The target was a DUF3240 family protein from a Pseudomonadota bacterium.

Target sequence: MTNPETSGPLVALNLAFPAAIEEELIDFCHEHNQLIAGFTILVAEGFGDGAKLHSAAEVVLGRAKRRLLTAVLPIANVDSVLTALRDALPSPEIVYWTTSVERFGRLR

Starting minibinder sequence: SRSATFRFPLRIPDRRGRLYRFRVTVRYHHNRDDDDEDDEEIYEEGRRQAVSMVAPLARFLRRLLLALS

Predicted complex (target, then binder):
Amino acid sequence: MTNPETSGPLVALNLAFPAAIEEELIDFCHEHNQLIAGFTILVAEGFGDGAKLHSAAEVVLGRAKRRLLTAVLPIANVDSVLTALRDALPSPEIVYWTTSVERFGRLR
Amino acid sequence: SRSATFRFPLRIPDRRGRLYRFRVTVRYHHNRDDDDEDDEEIYEEGRRQAVSMVAPLARFLRRLLLALS
């Protein structure tokens, strides 16, 4: 069970990565389950006018499809995760950033 | 049992006010081996993760839109 309120302040760690390494990235997250209690991978598919944006982005940004992984974890774990990730998957195509998580909890 | 899938629409305005529509598929992976969580707890954690992704996803898609302009 994730207990974010007892582990100090939280962030969302976001990784944009090529689809070709998704299985390796999932394996990495499983292998580090003490640092990463859960994670989410998403794909956004455009349609209508959004389909035109999606197709143009693939042409401009190159041929590799991109997916987004996010995990909410304590700030204190971020450097450990990034160090382990760099050692396990030294891919310069992985881009990361963090975003603030001001509140996280059950809706009562 | 260890993952949950969520699908939702997302609308991104461009700088001309046109709304770009996306269908977003999100798969939450529960990664802890703790046996205290049941399926409802896993689903609610996945829902919280999906909600927390809206702003980062919107920011990511806007950056792609700007790169195309």

All structures and changes in binding described here came from computational prediction, not from laboratory measurement.

The change Y28->F, in the binder's second strand, had a predicted consequence for complex formation: a loss. It removed only a hydroxyl group from the ring. Neither the starting design nor this variant could be placed reliably on the target, so no contact could account for the difference. The starting design remained the parent.

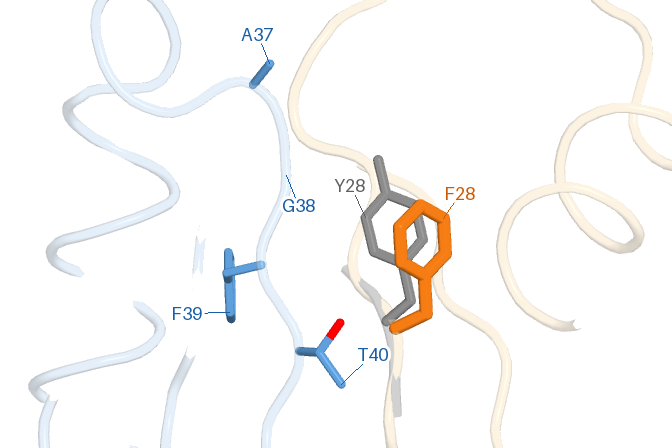
Y28->F near target F39 and T40, with the old side chain in gray, the new one in orange and target residues in blue. Each close-up shows one of several predicted models, with close polar atoms joined by dashes; a bond that most other predictions lack is treated as absent in the text.

Introducing E45->D and R48->P into the binder's helix gave a decline in predicted binding. Aspartate shortens the reach of the negative charge, and proline tends to disrupt helices, but with the binding mode still uncertain, neither could be singled out. Both were discarded.

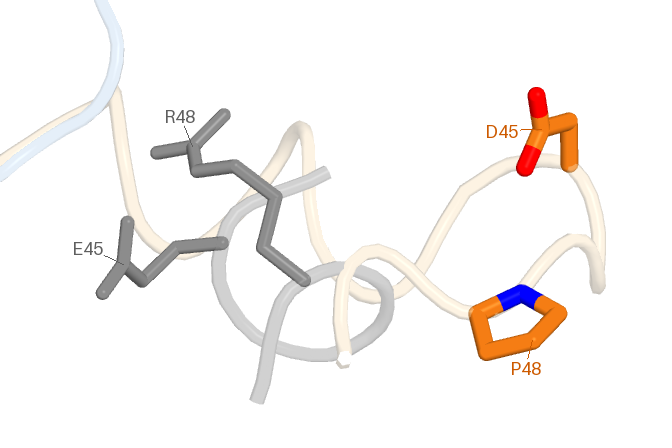
R48->P and E45->D, with the old binder laid onto the new pose and no target residue near enough to draw.

With the parent as the baseline, R23->N lowered predicted affinity. A long, positive side chain on the second strand became a short, neutral one less suited to β-structure. Again there was no dependable model of the complex to explain the result, and arginine was retained.

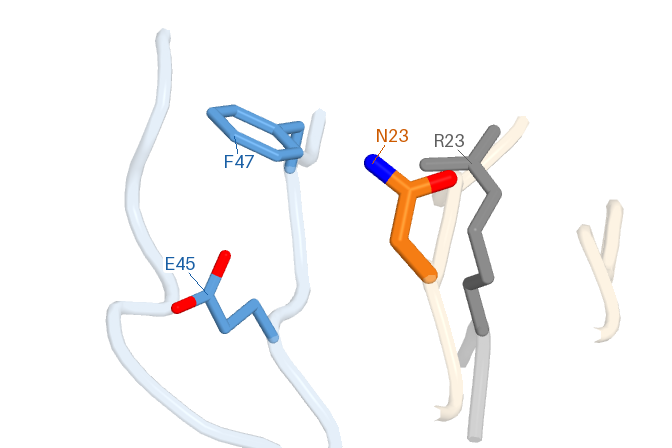
R23->N beside target E45 and F47.

Owing to E37->F and D38->T, the modelled complex strengthened. The binder now took up a defined position, with F37 resting against target R106 and T38 making no consistent contact. An aromatic ring can lie along an arginine side chain, and removing two charges from this very acidic binder loop may also have helped. The pair became part of the parent.

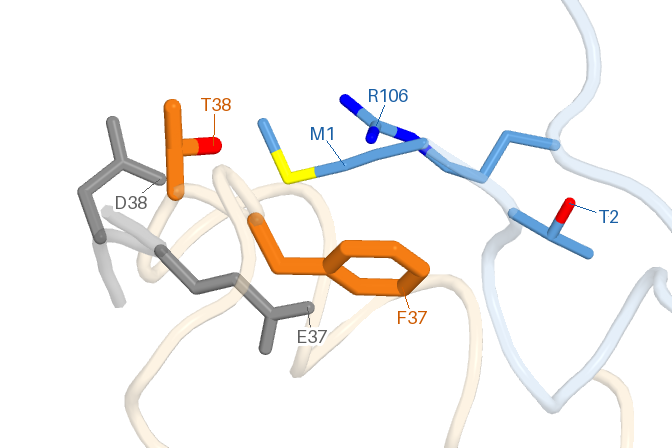
E37->F and D38->T near target M1, T2 and R106.

Given Y20->N in the second strand and N31->L in the loop after it, the binder was expected to bind much worse. Binder Y20 had lain against target D49 and G50. Binder N31 had hydrogen-bonded to target H30 and N33 and to the backbone of C29, I36 and A37. Asparagine lacks tyrosine's broad face, and leucine's side chain cannot hydrogen-bond, so either change might explain why the defined binding mode vanished. Neither was kept.

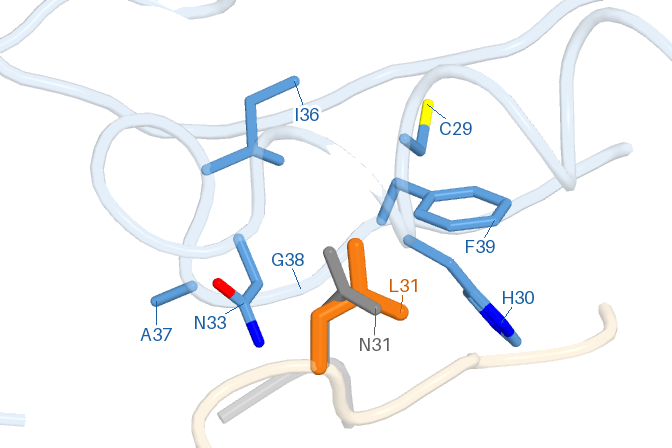
N31->L among target C29, H30, N33, I36, A37 and F39.

Per the model, H30->S and L61->W probably impaired recognition severely. Binder H30, on the second strand, had only grazed target A37, and binder L61, on the helix, had only grazed target L53. Yet the variant could no longer be placed reliably. Such light contacts did not explain the loss, and the parent stood.

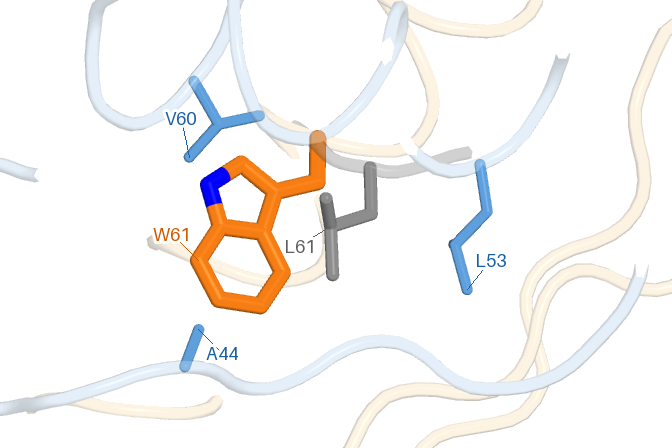
L61->W near target A44, L53 and V60.

For the neighboring strand changes Y28->H and H29->Y, the predicted consequence was a large gain. Binder Y28 had merely brushed target F39 and T40, whereas H28 formed a hydrogen bond to T40. At binder position 29, tyrosine preserved the backbone pairing and packing with target F39 and also reached I26 and I41. Binder V26 lost its contact with target T40. The exchange plausibly matched a polar ring to a hydroxyl group and a larger ring to a hydrophobic patch. Both changes entered the parent, their separate contributions unknown.

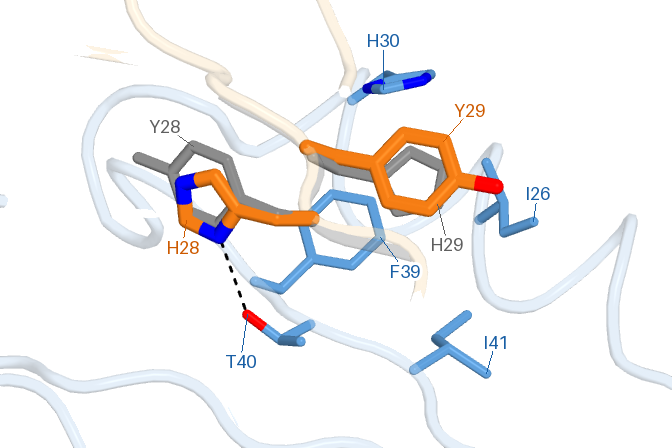
H29->Y and Y28->H with target I26, H30, F39, T40 and I41.

Introducing R23->Q in the strand and Q49->E in the helix brought a steep decline in predicted binding. Binder Q23 kept the backbone pairing with target E45 but lost arginine's packing against F47. Binder E49 gained a hydrogen bond to target T40, though it put a charge where glutamine had skirted the nonpolar V72 and F104. Binder Y20 and F22 also left target G50, and binder E45 left target F104. Lost packing may have outweighed the new bond, and the design was rejected.

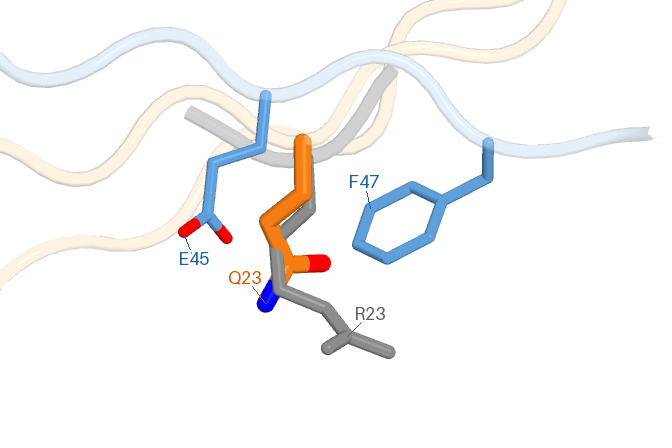
R23->Q beside target E45 and F47.

Relative to the parent, F37->V raised predicted affinity. Valine still lay against target R106, so this loop position did not need a ring. The salt bridges to R106 were rearranged, with those from binder D36 and E41 disappearing and one from binder E45 forming. The smaller side chain may have let the arginine settle more favorably. V37 was carried forward.

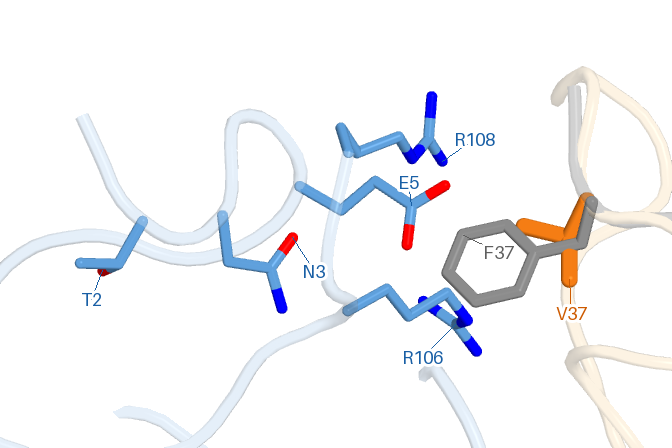
F37->V near target T2, N3, E5, R106 and R108.

With F22->W in the strand and E41->D in the helix, the modelled complex stayed about as stable as before. Tryptophan covered the same target residues as phenylalanine: E45, G46, G50 and L53. The shorter D41 gave up the salt bridge to target R108 and only brushed R106, suggesting that this bridge was dispensable. With no advantage evident, the parent was unchanged.

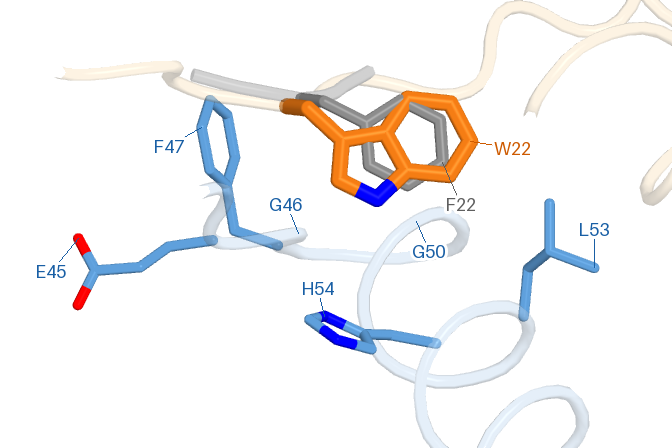
F22->W against target E45, G46, G50 and L53.

Given the helix changes Q49->M and L68->A, the binder was expected to bind no differently. Methionine settled against target T40, T70 and V72, which glutamine had only grazed, while alanine surrendered leucine's faint contacts with target L53 and A56. Binder R32 also lost a backbone hydrogen bond to target A37. Small gains and losses may have cancelled, and neither change was adopted.

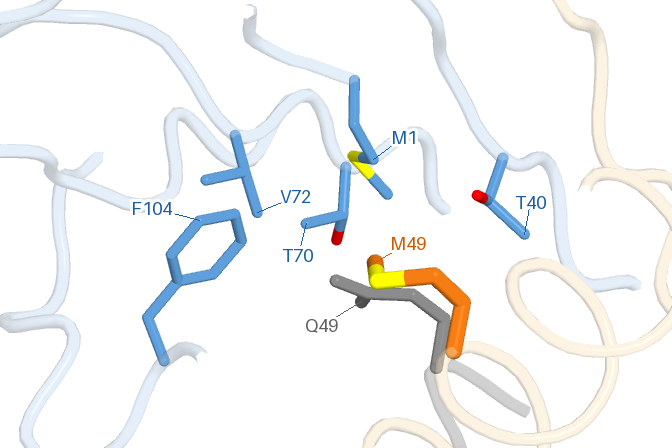
Q49->M near target T40, T70, V72 and F104.

Per the model, F22->W with L68->A probably left recognition intact. Tryptophan again reproduced phenylalanine's contacts, and binder A68, near the end of the helix, made no lasting contact. Each change had now appeared in neutral designs with different partners, which suggested that both positions were tolerant. The parent was retained.

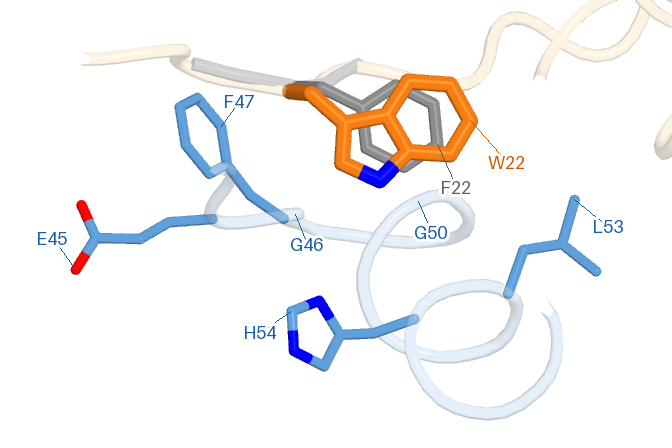
F22->W beside target E45, G46, F47, G50 and L53.

For N31->L with E41->D, the predicted consequence was no real difference. Binder L31 lost asparagine's side-chain hydrogen bonds but kept the backbone bond to target A37 and nestled among C29, H30, N33, I36, G38 and F39. Binder D41 traded the bridge to target R108 for packing and a backbone hydrogen bond with R106. Packing apparently could replace polar contacts at position 31. This cast suspicion on Y20->N for the earlier collapse, although the parent had changed since then. The design was not adopted.

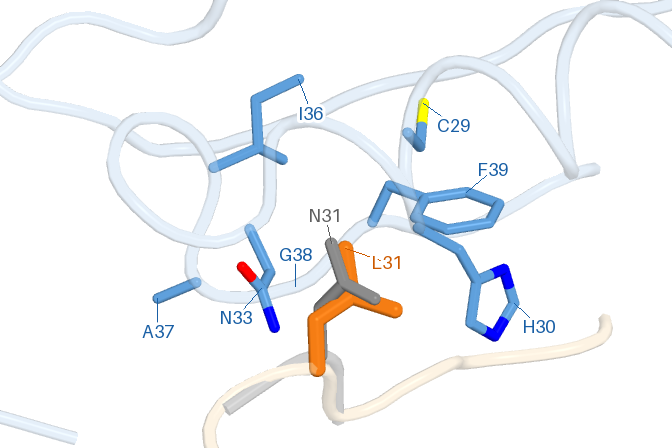
N31->L surrounded by target C29, H30, N33, I36, A37, G38 and F39.

Introducing N31->T and Q49->M produced an improvement in predicted binding. Binder T31 lost asparagine's hydrogen bonds to target C29 and H30, but bonded to the backbone of I36 and A37 and packed against H30, N33, A37 and F39. Threonine offers both a hydroxyl and a methyl group, which may suit this mixed surface. Binder M49 again lay on target T40, T70 and V72, and binder Y29 gained contact with target H30. Methionine had brought no gain alongside L68->A, but neither change was tested alone. Both passed into the parent.

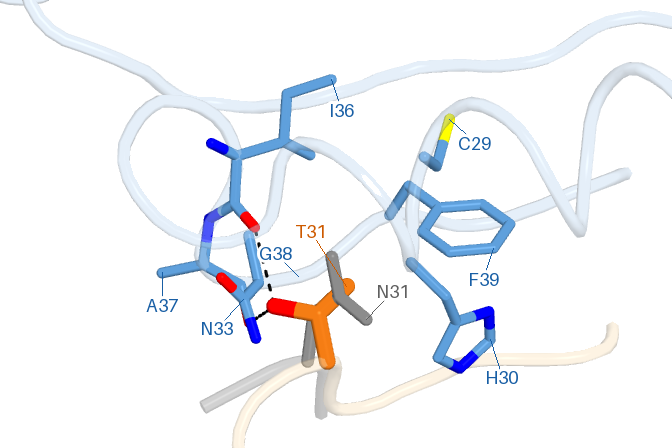
N31->T among target H30, N33, I36, A37 and F39.

Measured against that parent in the model, V24->Y and T25->Y sharply lowered affinity. Binder position 24 still touched target L42 and A44, and position 25 still paired with the backbone of target V43, so the contacts did not explain the loss. Two bulky rings may have fitted the middle of the paired strand less well than the compact, β-branched originals, which were kept.

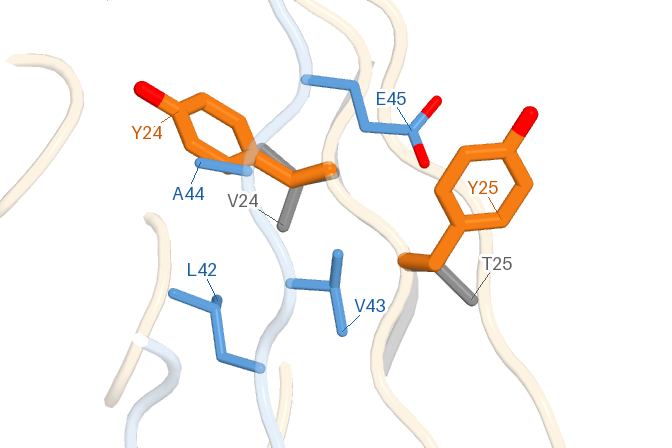
V24->Y and T25->Y along target L42, V43, A44 and E45.

Owing to the strand changes R18->G and Y29->R, the modelled complex weakened greatly. Glycine removed binder R18's salt bridge and packing with target D49. Binder R29 held on to target F39 but lost tyrosine's contacts with I26 and H30. Binder Y20 also lost target D49 and G50, and new contacts with target K52 evidently did not compensate. Both ends of the strand had lost interactions, so the cost could not be apportioned. The design was discarded.

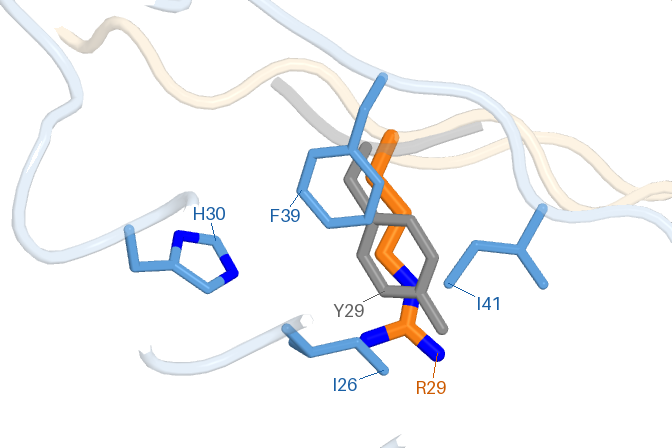
Y29->R near target I26, H30, F39 and I41.

Given F22->L in the strand and R32->K in the loop, the binder was expected to bind about as well as before. Leucine retained target E45 and G46 but not G50. Lysine still touched target N33 but lost contact with A37 and arginine's hydrogen bonds to the backbone of N33 and Q34. Those interactions seemed expendable, or were offset by new packing elsewhere, such as binder L61 against target L53. The parent stayed in place.

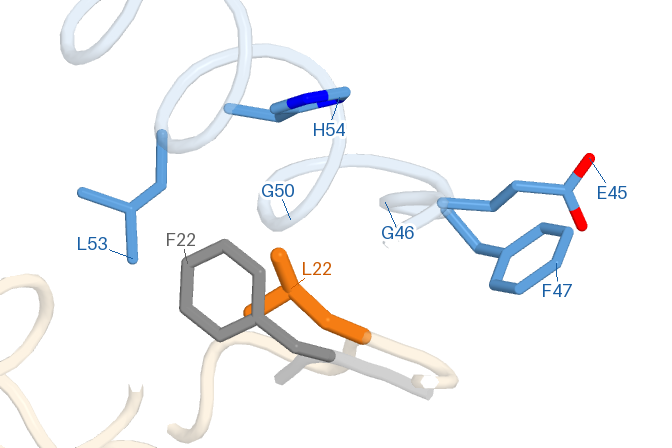
F22->L near target E45, G46, G50 and L53.

Per the model, H30->N in the binder's strand probably impaired recognition severely. Both side chains made only glancing contact with target H30, A37 and R106. Binder R32 lost its hold on target N33 and Q34, but similar hydrogen bonds had been lost harmlessly in the previous design, so the contacts offered little explanation. Histidine may have helped shape the end of the strand, an idea consistent with the earlier loss involving serine. It was retained.

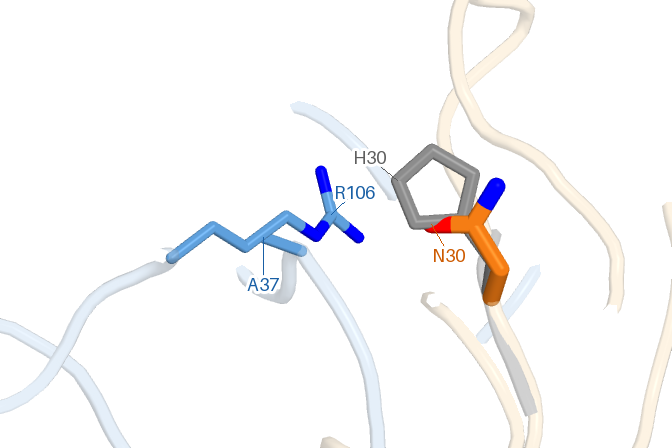
H30->N near target A37 and R106.

For the helix changes E45->D and L57->S, the predicted consequence was a large loss. Binder D45 kept the salt bridge to target R106 but no longer packed against F104, and the small, polar S57 scarcely reached target L42, which leucine had covered. Farther away, binder R18 lost its bridge to target D49, and Y20 lost D49 and G50. Shortening these side chains may have loosened the helix and shifted the binder. Both changes were rejected.

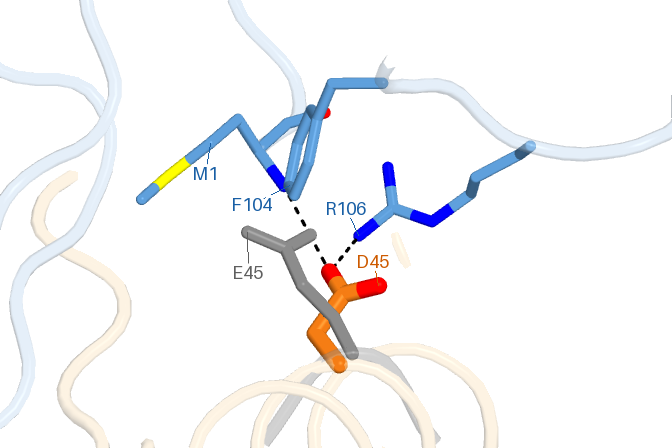
E45->D near target M1, F104 and R106.

The best design overall was the one that gained N31->T and Q49->M, and it also carried Y28->H, H29->Y, E37->V and D38->T. It had a confidently modelled interface and was predicted to bind far better than the starting design.

Final sequence: SRSATFRFPLRIPDRRGRLYRFRVTVRHYHTRDDDDVTDEEIYEEGRRMAVSMVAPLARFLRRLLLALS

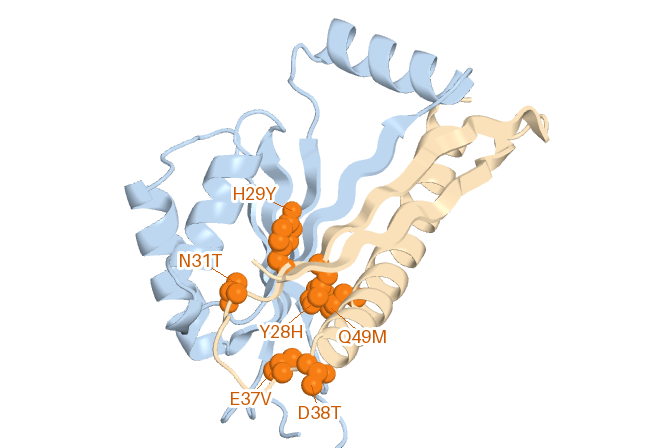
The whole final complex, with the target in pale blue, the binder in pale orange and side chains that differ from the start as orange spheres.

The predictions favored a binder that laid a strand along the target's own, with binder residues 21, 23, 25, 27 and 29 pairing with the backbone of target F47, E45, V43, I41 and F39. At one end, binder R18 supplied a positive charge for target D49, Y20 a ring for D49 and G50, and R23 a long side chain for F47. The middle favored compact V24 and T25. At the other end, the preferred combination was H28 to hydrogen-bond with target T40, aromatic Y29 over target I26 and F39, histidine at binder position 30, and small, polar T31 beside the backbone of target I36 and A37.

On the binder's helix, the favored arrangement set nonpolar M49, M53 and L57 against the target surface formed by T40, L42, L68, T70 and V72, although M53 was never varied. Binder E45 had the length to touch target F104 while bridging to R106, and in the loop, valine at 37 was preferred to phenylalanine beside that arginine. Binder position 22 accepted several hydrophobic side chains, and positions 32, 41 and 68 tolerated the changes tried.

The predictions argued against replacing binder H30 with asparagine or shortening R23. With less certainty, because the changes came in pairs, they also disfavored stripping the large side chains from 18, 20 and 29, crowding 24 and 25 with rings, placing a charge at 49, and shortening 45 or 57.